Designing a minibinder for a DUF4442 domain-containing protein from Actinomycetes

Target sequence: MAATVPMAATLSIEFLETTAEHAVARLPDRPAYHNHVGGPHAGAMFTLAETASGAVVLAAFADRLSQAVPLAVRAEIGYRKLAMGPVTATARLGRPAADVIAELDRGERPEFPVTVAIRREDGAVTGEMSIVWTLRPNG

Starting binder sequence: SDELVIIVTVGNYKFILTIFEDKNGKLMAHLEVFEYDKKKGEYVLIYEKEEEIKESEIDFTIGAFMMLADPFIVN

The predicted pose of the binder on its target:
């Protein structure tokens, strides 16, 4: 997902919290990101969610990045409610990192989900993403 | 080789973008569009397209794909 890092900078995505278990990122409310109804367009929300997902993956598996490449395999996103104003994405690792690491250390190519909720300022969930990642062992 | 699948569900529609390398080593983008049929209780394919893209076009392809959802973002 190297392709999403430049887009995150272009959208002024703010990283609010990153741990090995979750990450929180925010998309500011700017007219440049608005769709025809005045909320953030679908691509901006997708980028926000993917960026938050990548942050938790990098944090959770930091000690294995010299040994394996994290790759997104599949992403699903549903836009459930109208998003208006700034939005916040919370990404959570969907398996214990230790279990994923144990599989990698046995020479396997583990897969794990990351779930992301996108919320507007009043706390309502406007969208949900599920991303499946893998750790591809180096050589 | 590696494959990336992106699925967007919005309103009555499901959009699927698959980016993959075909047997000839060409980078391909495959788009499928489904509409939910309430009478059948399932998504029905209503459009699909496949074309070769360059590696430099992956970000643009994903962005254009995501724009398909914008008309359907409602309450």
């Amino acid at each position: 997902m190297a392709a999403t890092v430049p887009m995150a900078a272009t959208l002024s995505i703010e990283f609010l919290e990153t741990t090995a278990e979750h990450a929180v990122a925010r998309l500011p409310d700017r007219p440049a990101y608005h769709n025809h109804v005045g909320g953030p367009h679908a691509g901006a929300m997708f980028t926000l969610a993917e960026t938050a997902s990548g942050a938790v993956v990098l944090a959770a598996f930091a000690d294995r990045l010299s040994q394996a490449v994290p790759l997104a395999v599949r992403a699903e996103i549903g836009y459930r409610k109208l998003a208006m104003g700034p939005v916040t994405a919370t990404a959570r690792l969907g398996r214990p990192a230790a279990d994923v690491i144990a599989e990698l250390d046995r020479g396997e190519r583990p897969e794990f989900p990351v779930t992301v909720a996108i919320r507007r300022e009043d706390g309502a969930v406007t969208g949900e993403m599920s991303i499946v990642w893998t750790l591809r062992p180096n050589g | 080789s590696d494959e990336l699948v992106i699925i967007v569900t919005v309103g009555n529609y499901k959009f699927i973008l698959t980016i993959f390398e075909d047997k000839n080593g060409k980078l391909m983008a495959h788009l499928e569009v489904f509409e939910y049929d309430k009478k059948k209780g399932e998504y029905v394919l209503i459009y699909e397209k496949e074309e070769e893209i360059k590696e430099s076009e992956i970000d643009f392809t994903i962005g254009a794909f995501m724009m398909l959802a914008d008309p359907f973002i409602v309450n």

All structures and binding outcomes here are computational predictions, and none has been measured.

What happens with I7D and V8Y in the binder's first strand, plus D59M in its helix? Prediction: the variant ranks far worse, so the starting design stays as the baseline. Originally, binder I7 forms backbone hydrogen bonds with target A75 and I77, V8 rests against target I77 and Y79, and D59 makes no lasting contact. The variant cannot be placed reliably. Added charge or bulk may disturb the strand pairing, but no single mutation can be blamed.

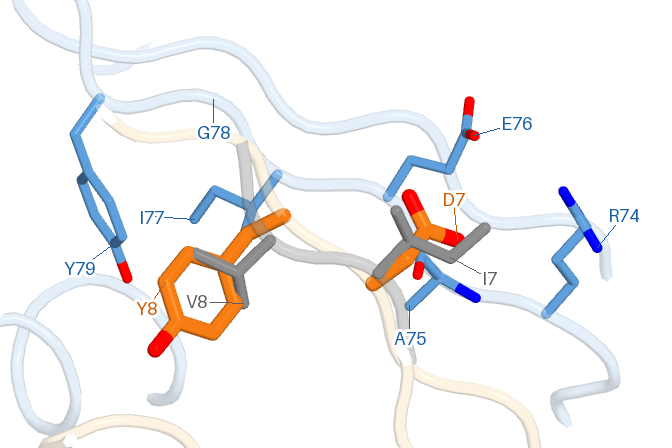
I7D and V8Y laid onto the starting pose by target R74 to Y79, with old side chains gray, new ones orange and target residues blue. Each close-up shows one of several predicted models, with close polar atoms joined by dashes; the text counts only contacts that most of the models share.

What about M66F and P71K, both in the helix? Prediction: the modelled interaction gets much stronger, and this becomes the baseline. Like the methionine, F66 lies against target A42, G43 and F46, but it trades Y79 for I77. K71 grazes target H36, where proline had no steady contact. Binder D70 gains a hydrogen bond to target N35, and binder I73 gains one to the H36 backbone while leaving Y79. A rigid ring plausibly suits this hydrophobic patch, and removing proline may let the helix end settle; either could contribute.

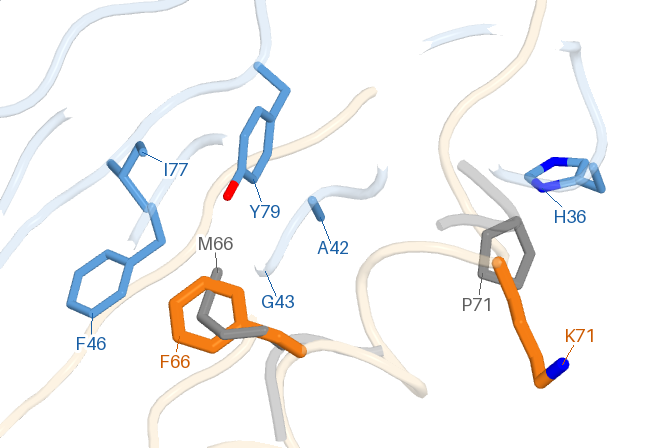
M66F and P71K with target H36, A42, G43, F46, I77 and Y79.

Do V8A in the strand and D59G in the helix matter? Prediction: the ranking hardly moves, and neither is kept. A8 only brushes target I77 and Y79, and G59 loses a faint touch on target A3. Binder I73 regains target Y79, which may compensate for the smaller side chain at 8.

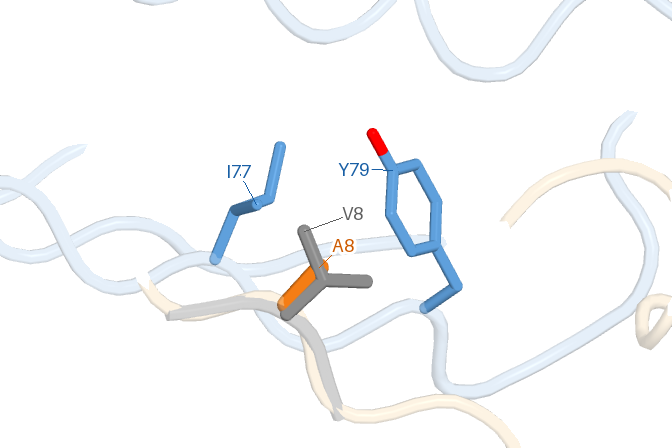
V8A beside target I77 and Y79.

Can leucine stand in for isoleucine, with I6L and I7L in the strand? Prediction: the variant ranks worse and is dropped. L7 keeps the backbone bonds and the contact with target E76. However, position 6 moves from target F46 to A75, and binder F66 loses target I77. Isoleucine's branching near the backbone generally favors strands and may also fit this surface better.

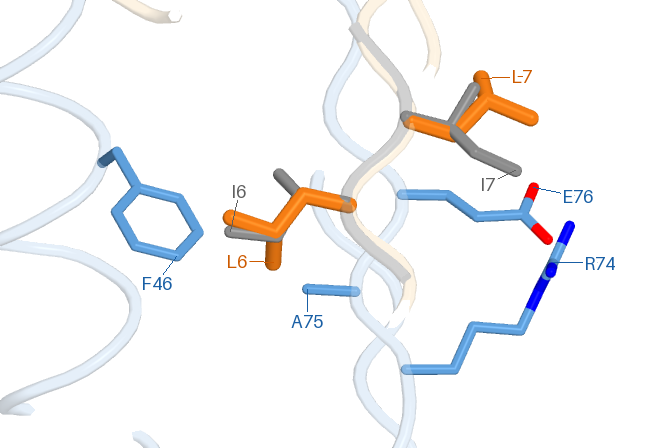
I6L and I7L with target F46, R74, A75 and E76.

How do D2E, in the opening loop, and V8T fare? Prediction: they impair binding in the model, so the baseline stands. E2 adds a salt bridge with target R109 to the one with R136, and T8 hydrogen-bonds to the target I77 backbone. Yet binder T9 loses its backbone bonds to target I77 and Y79, and binder V10 leaves Y79. The threonine hydroxyl may compete with the strand pairing, at a cost the new contacts do not repay.

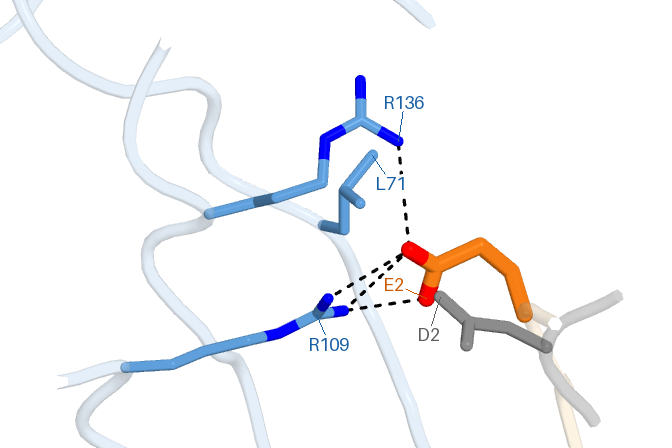
D2E with target L71, R109 and R136.

What follows from E3V in the loop, with F66W and K71R in the helix? Prediction: binding is far less likely, and the variant is discarded. V3 loses a slight touch on target V73, while R71 still skims target H36. W66 keeps the phenylalanine's partners and adds target Y79, but binder D70 loses target N35 and binder V5 loses its backbone bond to V73. The larger ring may push its neighbors out of place, though it is not tested alone.

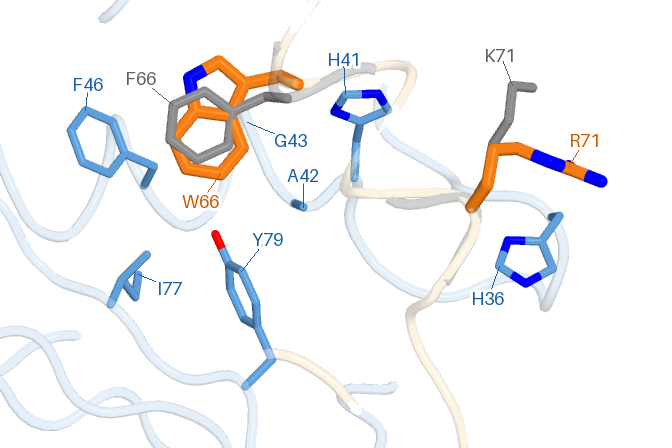
F66W and K71R with target H36, H41, A42, G43, F46, I77 and Y79.

And D2N together with M67R in the helix? Prediction: the modelled interaction is essentially unchanged, and the baseline stays. N2 gives up the salt bridge to target R136, R67 leans more fully on target H41 than methionine does, and binder F66 slips off target I77. Either these changes are minor or they cancel.

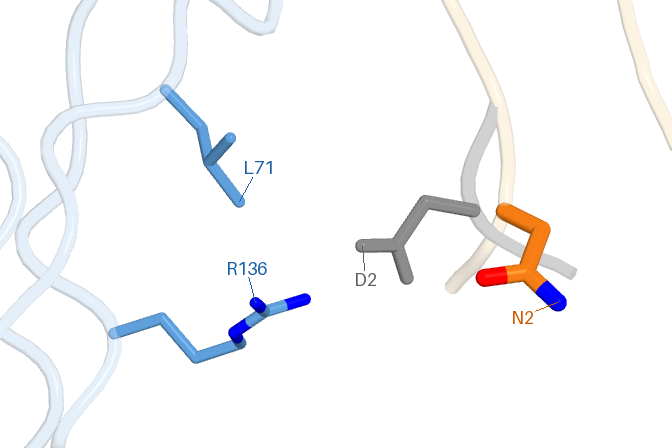
D2N near target L71 and R136.

Suppose V5F in the strand accompanies F66M? Prediction: the variant ranks far worse and is set aside. F5 keeps valine's backbone bonds to target V73 and A75 and its contact with R74. M66 swaps target I77 for Y79, as in the starting design. This fits a preference for phenylalanine over methionine at 66, although V5F could share the blame.

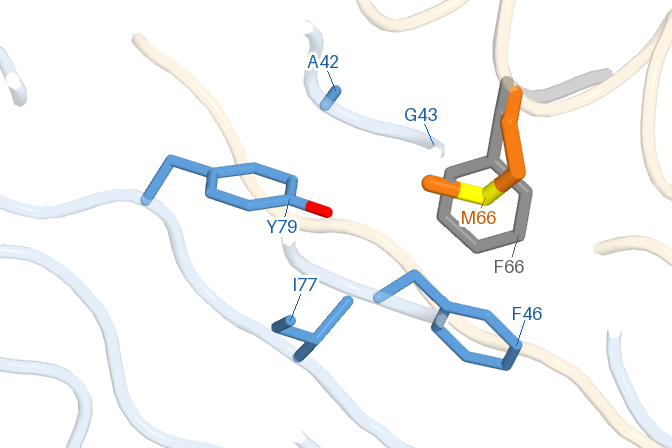
F66M with target A42, G43, F46, I77 and Y79.

What do K71V in the helix and N75H at the binder's tail do? Prediction: the modelled interaction gets weaker, so both are left behind. V71 grazes target H36 as lysine does, and H75 keeps a light touch on target V37 but loses one on L82. Such small differences do not explain the result.

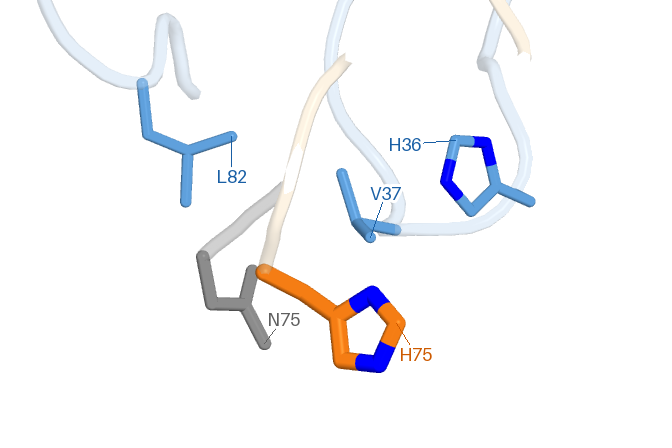
N75H with target H36, V37 and L82.

How does the combination of V5I, V8A and F66L compare? Prediction: it ranks about level with the baseline and is not adopted. I5 holds the backbone bonds but loses target R74, and A8 only skims target I77 and Y79. L66 retains target G43 and F46 while giving up A42 and I77. An aromatic ring at 66 therefore seems dispensable in this setting.

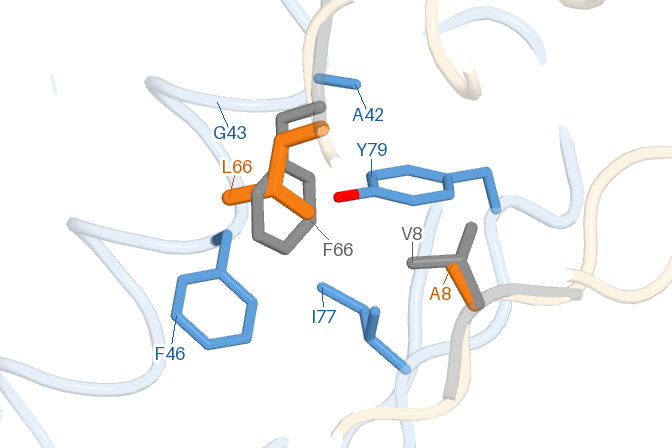
F66L and V8A with target A42, G43, F46, I77 and Y79.

What if V5I and V8A come with M67D instead? Prediction: binding improves in the model, and all three mutations enter the baseline. D67 hydrogen-bonds to target H41, which methionine merely brushes. I5 keeps its backbone bonds and target R74, A8 sits lightly by target I77 and Y79, and binder I73 regains Y79. A carboxylate is a natural partner for histidine, but the previous variant also differs at 66, so M67D is not isolated.

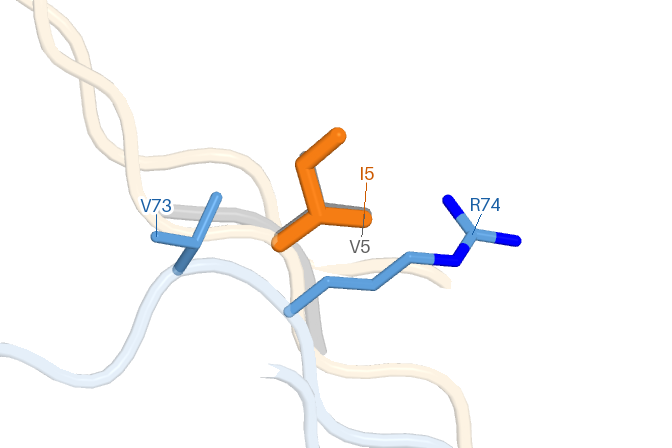
V5I beside target V73 and R74.

What comes of F66I and D70A in the helix? Prediction: the variant is far less likely to bind and is rejected. I66 reaches only target A42 and F46. D70 hydrogen-bonds to target N35 and the A42 backbone and lies against H41, whereas alanine just grazes A42. The binder shifts, its V10 leaving target Y79 and its I73 losing the bond to H36. Aspartate probably anchors this end of the helix, though isoleucine may also fit poorly.

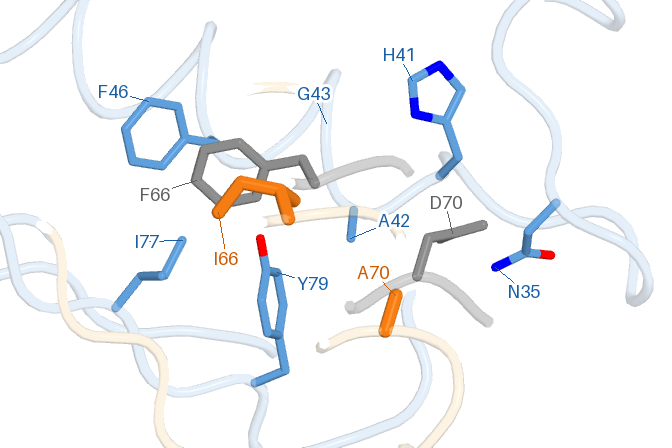
F66I and D70A with target N35, H41, A42, G43, F46, I77 and Y79.

Does pairing F66L with I73F, in the closing loop, change things? Prediction: there is no clear difference, and the baseline holds. L66 again touches only target G43 and F46. F73 keeps the bond to the target H36 backbone and the Y79 contact, and adds V37 and A42, perhaps covering some of the surface that leucine vacates.

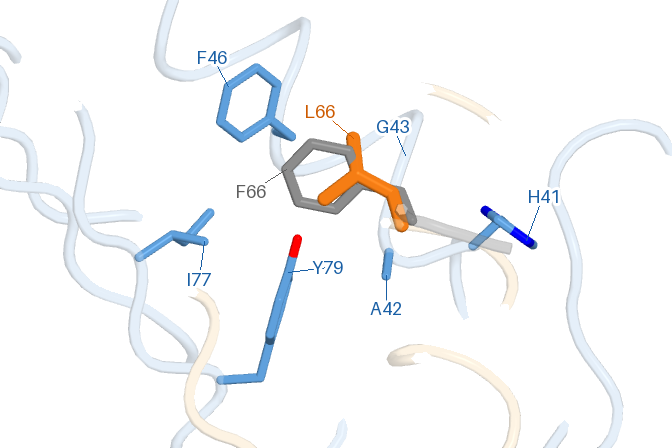
F66L with target H41, A42, G43, F46, I77 and Y79.

What is the effect of D2N with D59E? Prediction: modelled binding stays about the same, and neither is carried forward. N2 loses the salt bridge, now with target R109, and position 59 exchanges target A3 for a faint touch on M7. With D2N tolerated again, that salt bridge looks optional.

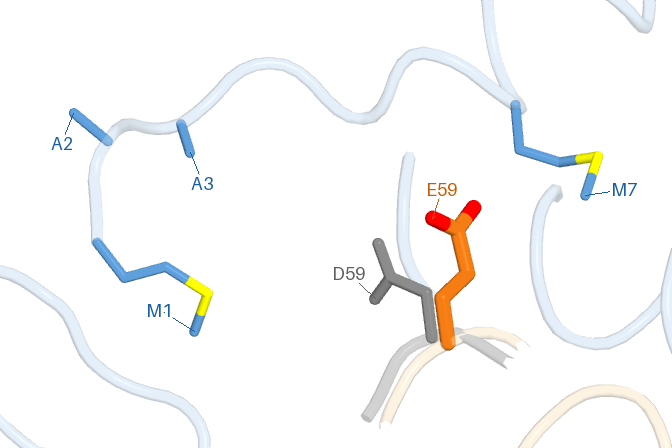
D59E with target M1, A2, A3 and M7.

What about E50I in the binder's fourth strand and I58T in its helix? Prediction: the ranking is much the same, so the baseline is retained. Neither position contacts the target steadily before or after, which probably explains the indifference.

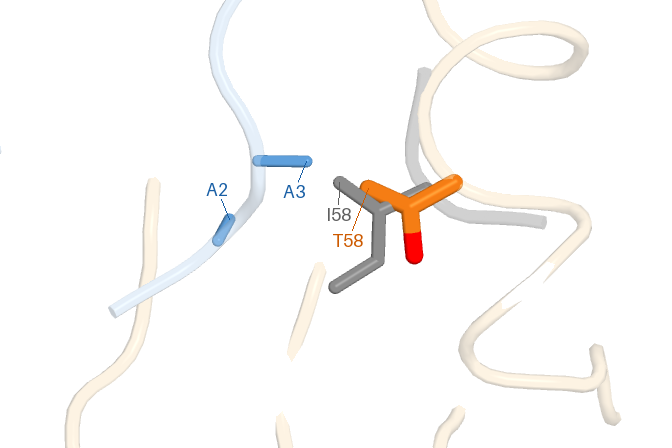
I58T with target A2 and A3.

Where do L4K in the first strand, D70R in the helix and N75K at the tail lead? Prediction: the variant ranks far worse and is not kept. The model finds no dependable placement for it. In the baseline, L4 skims target A72 to R74, N75 skims target V37 and L82, and D70 bonds to target N35 and A42. Arginine cannot accept hydrogen bonds as aspartate does, and lysine at 4 might repel target R74, but these effects cannot be separated.

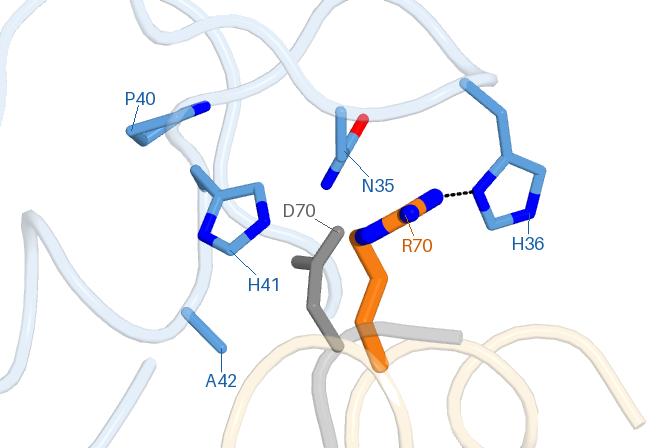
D70R with target N35, H36, P40, H41 and A42.

The best design overall carries V5I, V8A, M66F, M67D and P71K, and is predicted to bind far better than the start, with a confidently modelled interface.

Final binder sequence: SDELIIIATVGNYKFILTIFEDKNGKLMAHLEVFEYDKKKGEYVLIYEKEEEIKESEIDFTIGAFFDLADKFIVN

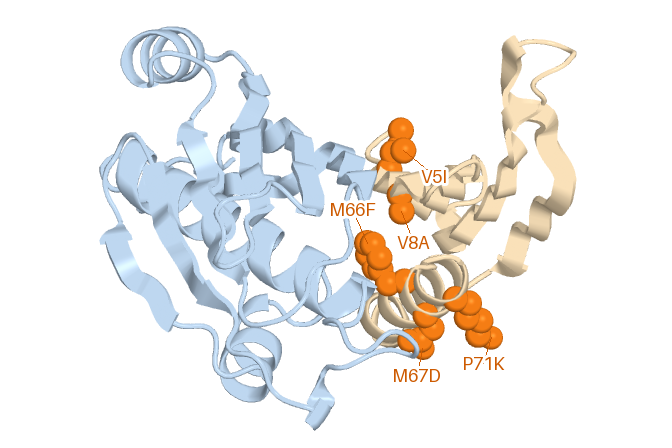
The final complex, with the target pale blue, the binder pale orange and side chains that differ from the start as orange spheres.

What does this target want from a binder? The predictions favor a strand whose positions 5, 7 and 9 pair through the backbone with target V73 to Y79. They favor isoleucine at 5 to 7, with valine also serving at 5, a small nonpolar residue at 8, and V10 against target Y79. On the helix, they favor phenylalanine at 66 over target A42, G43 and F46, with leucine tolerated. Aspartates at 67 and 70 suit target H41, N35 and A42, lysine is the best-supported choice at 71, and a hydrophobic residue at 73 lies against target Y79.

Since the mutations come in groups, the warnings are tentative. The predictions disfavor added charge in the pairing strand, leucines at 6 and 7, threonine or tyrosine at 8, methionine, tryptophan or isoleucine at 66, and loss of the aspartate at 70.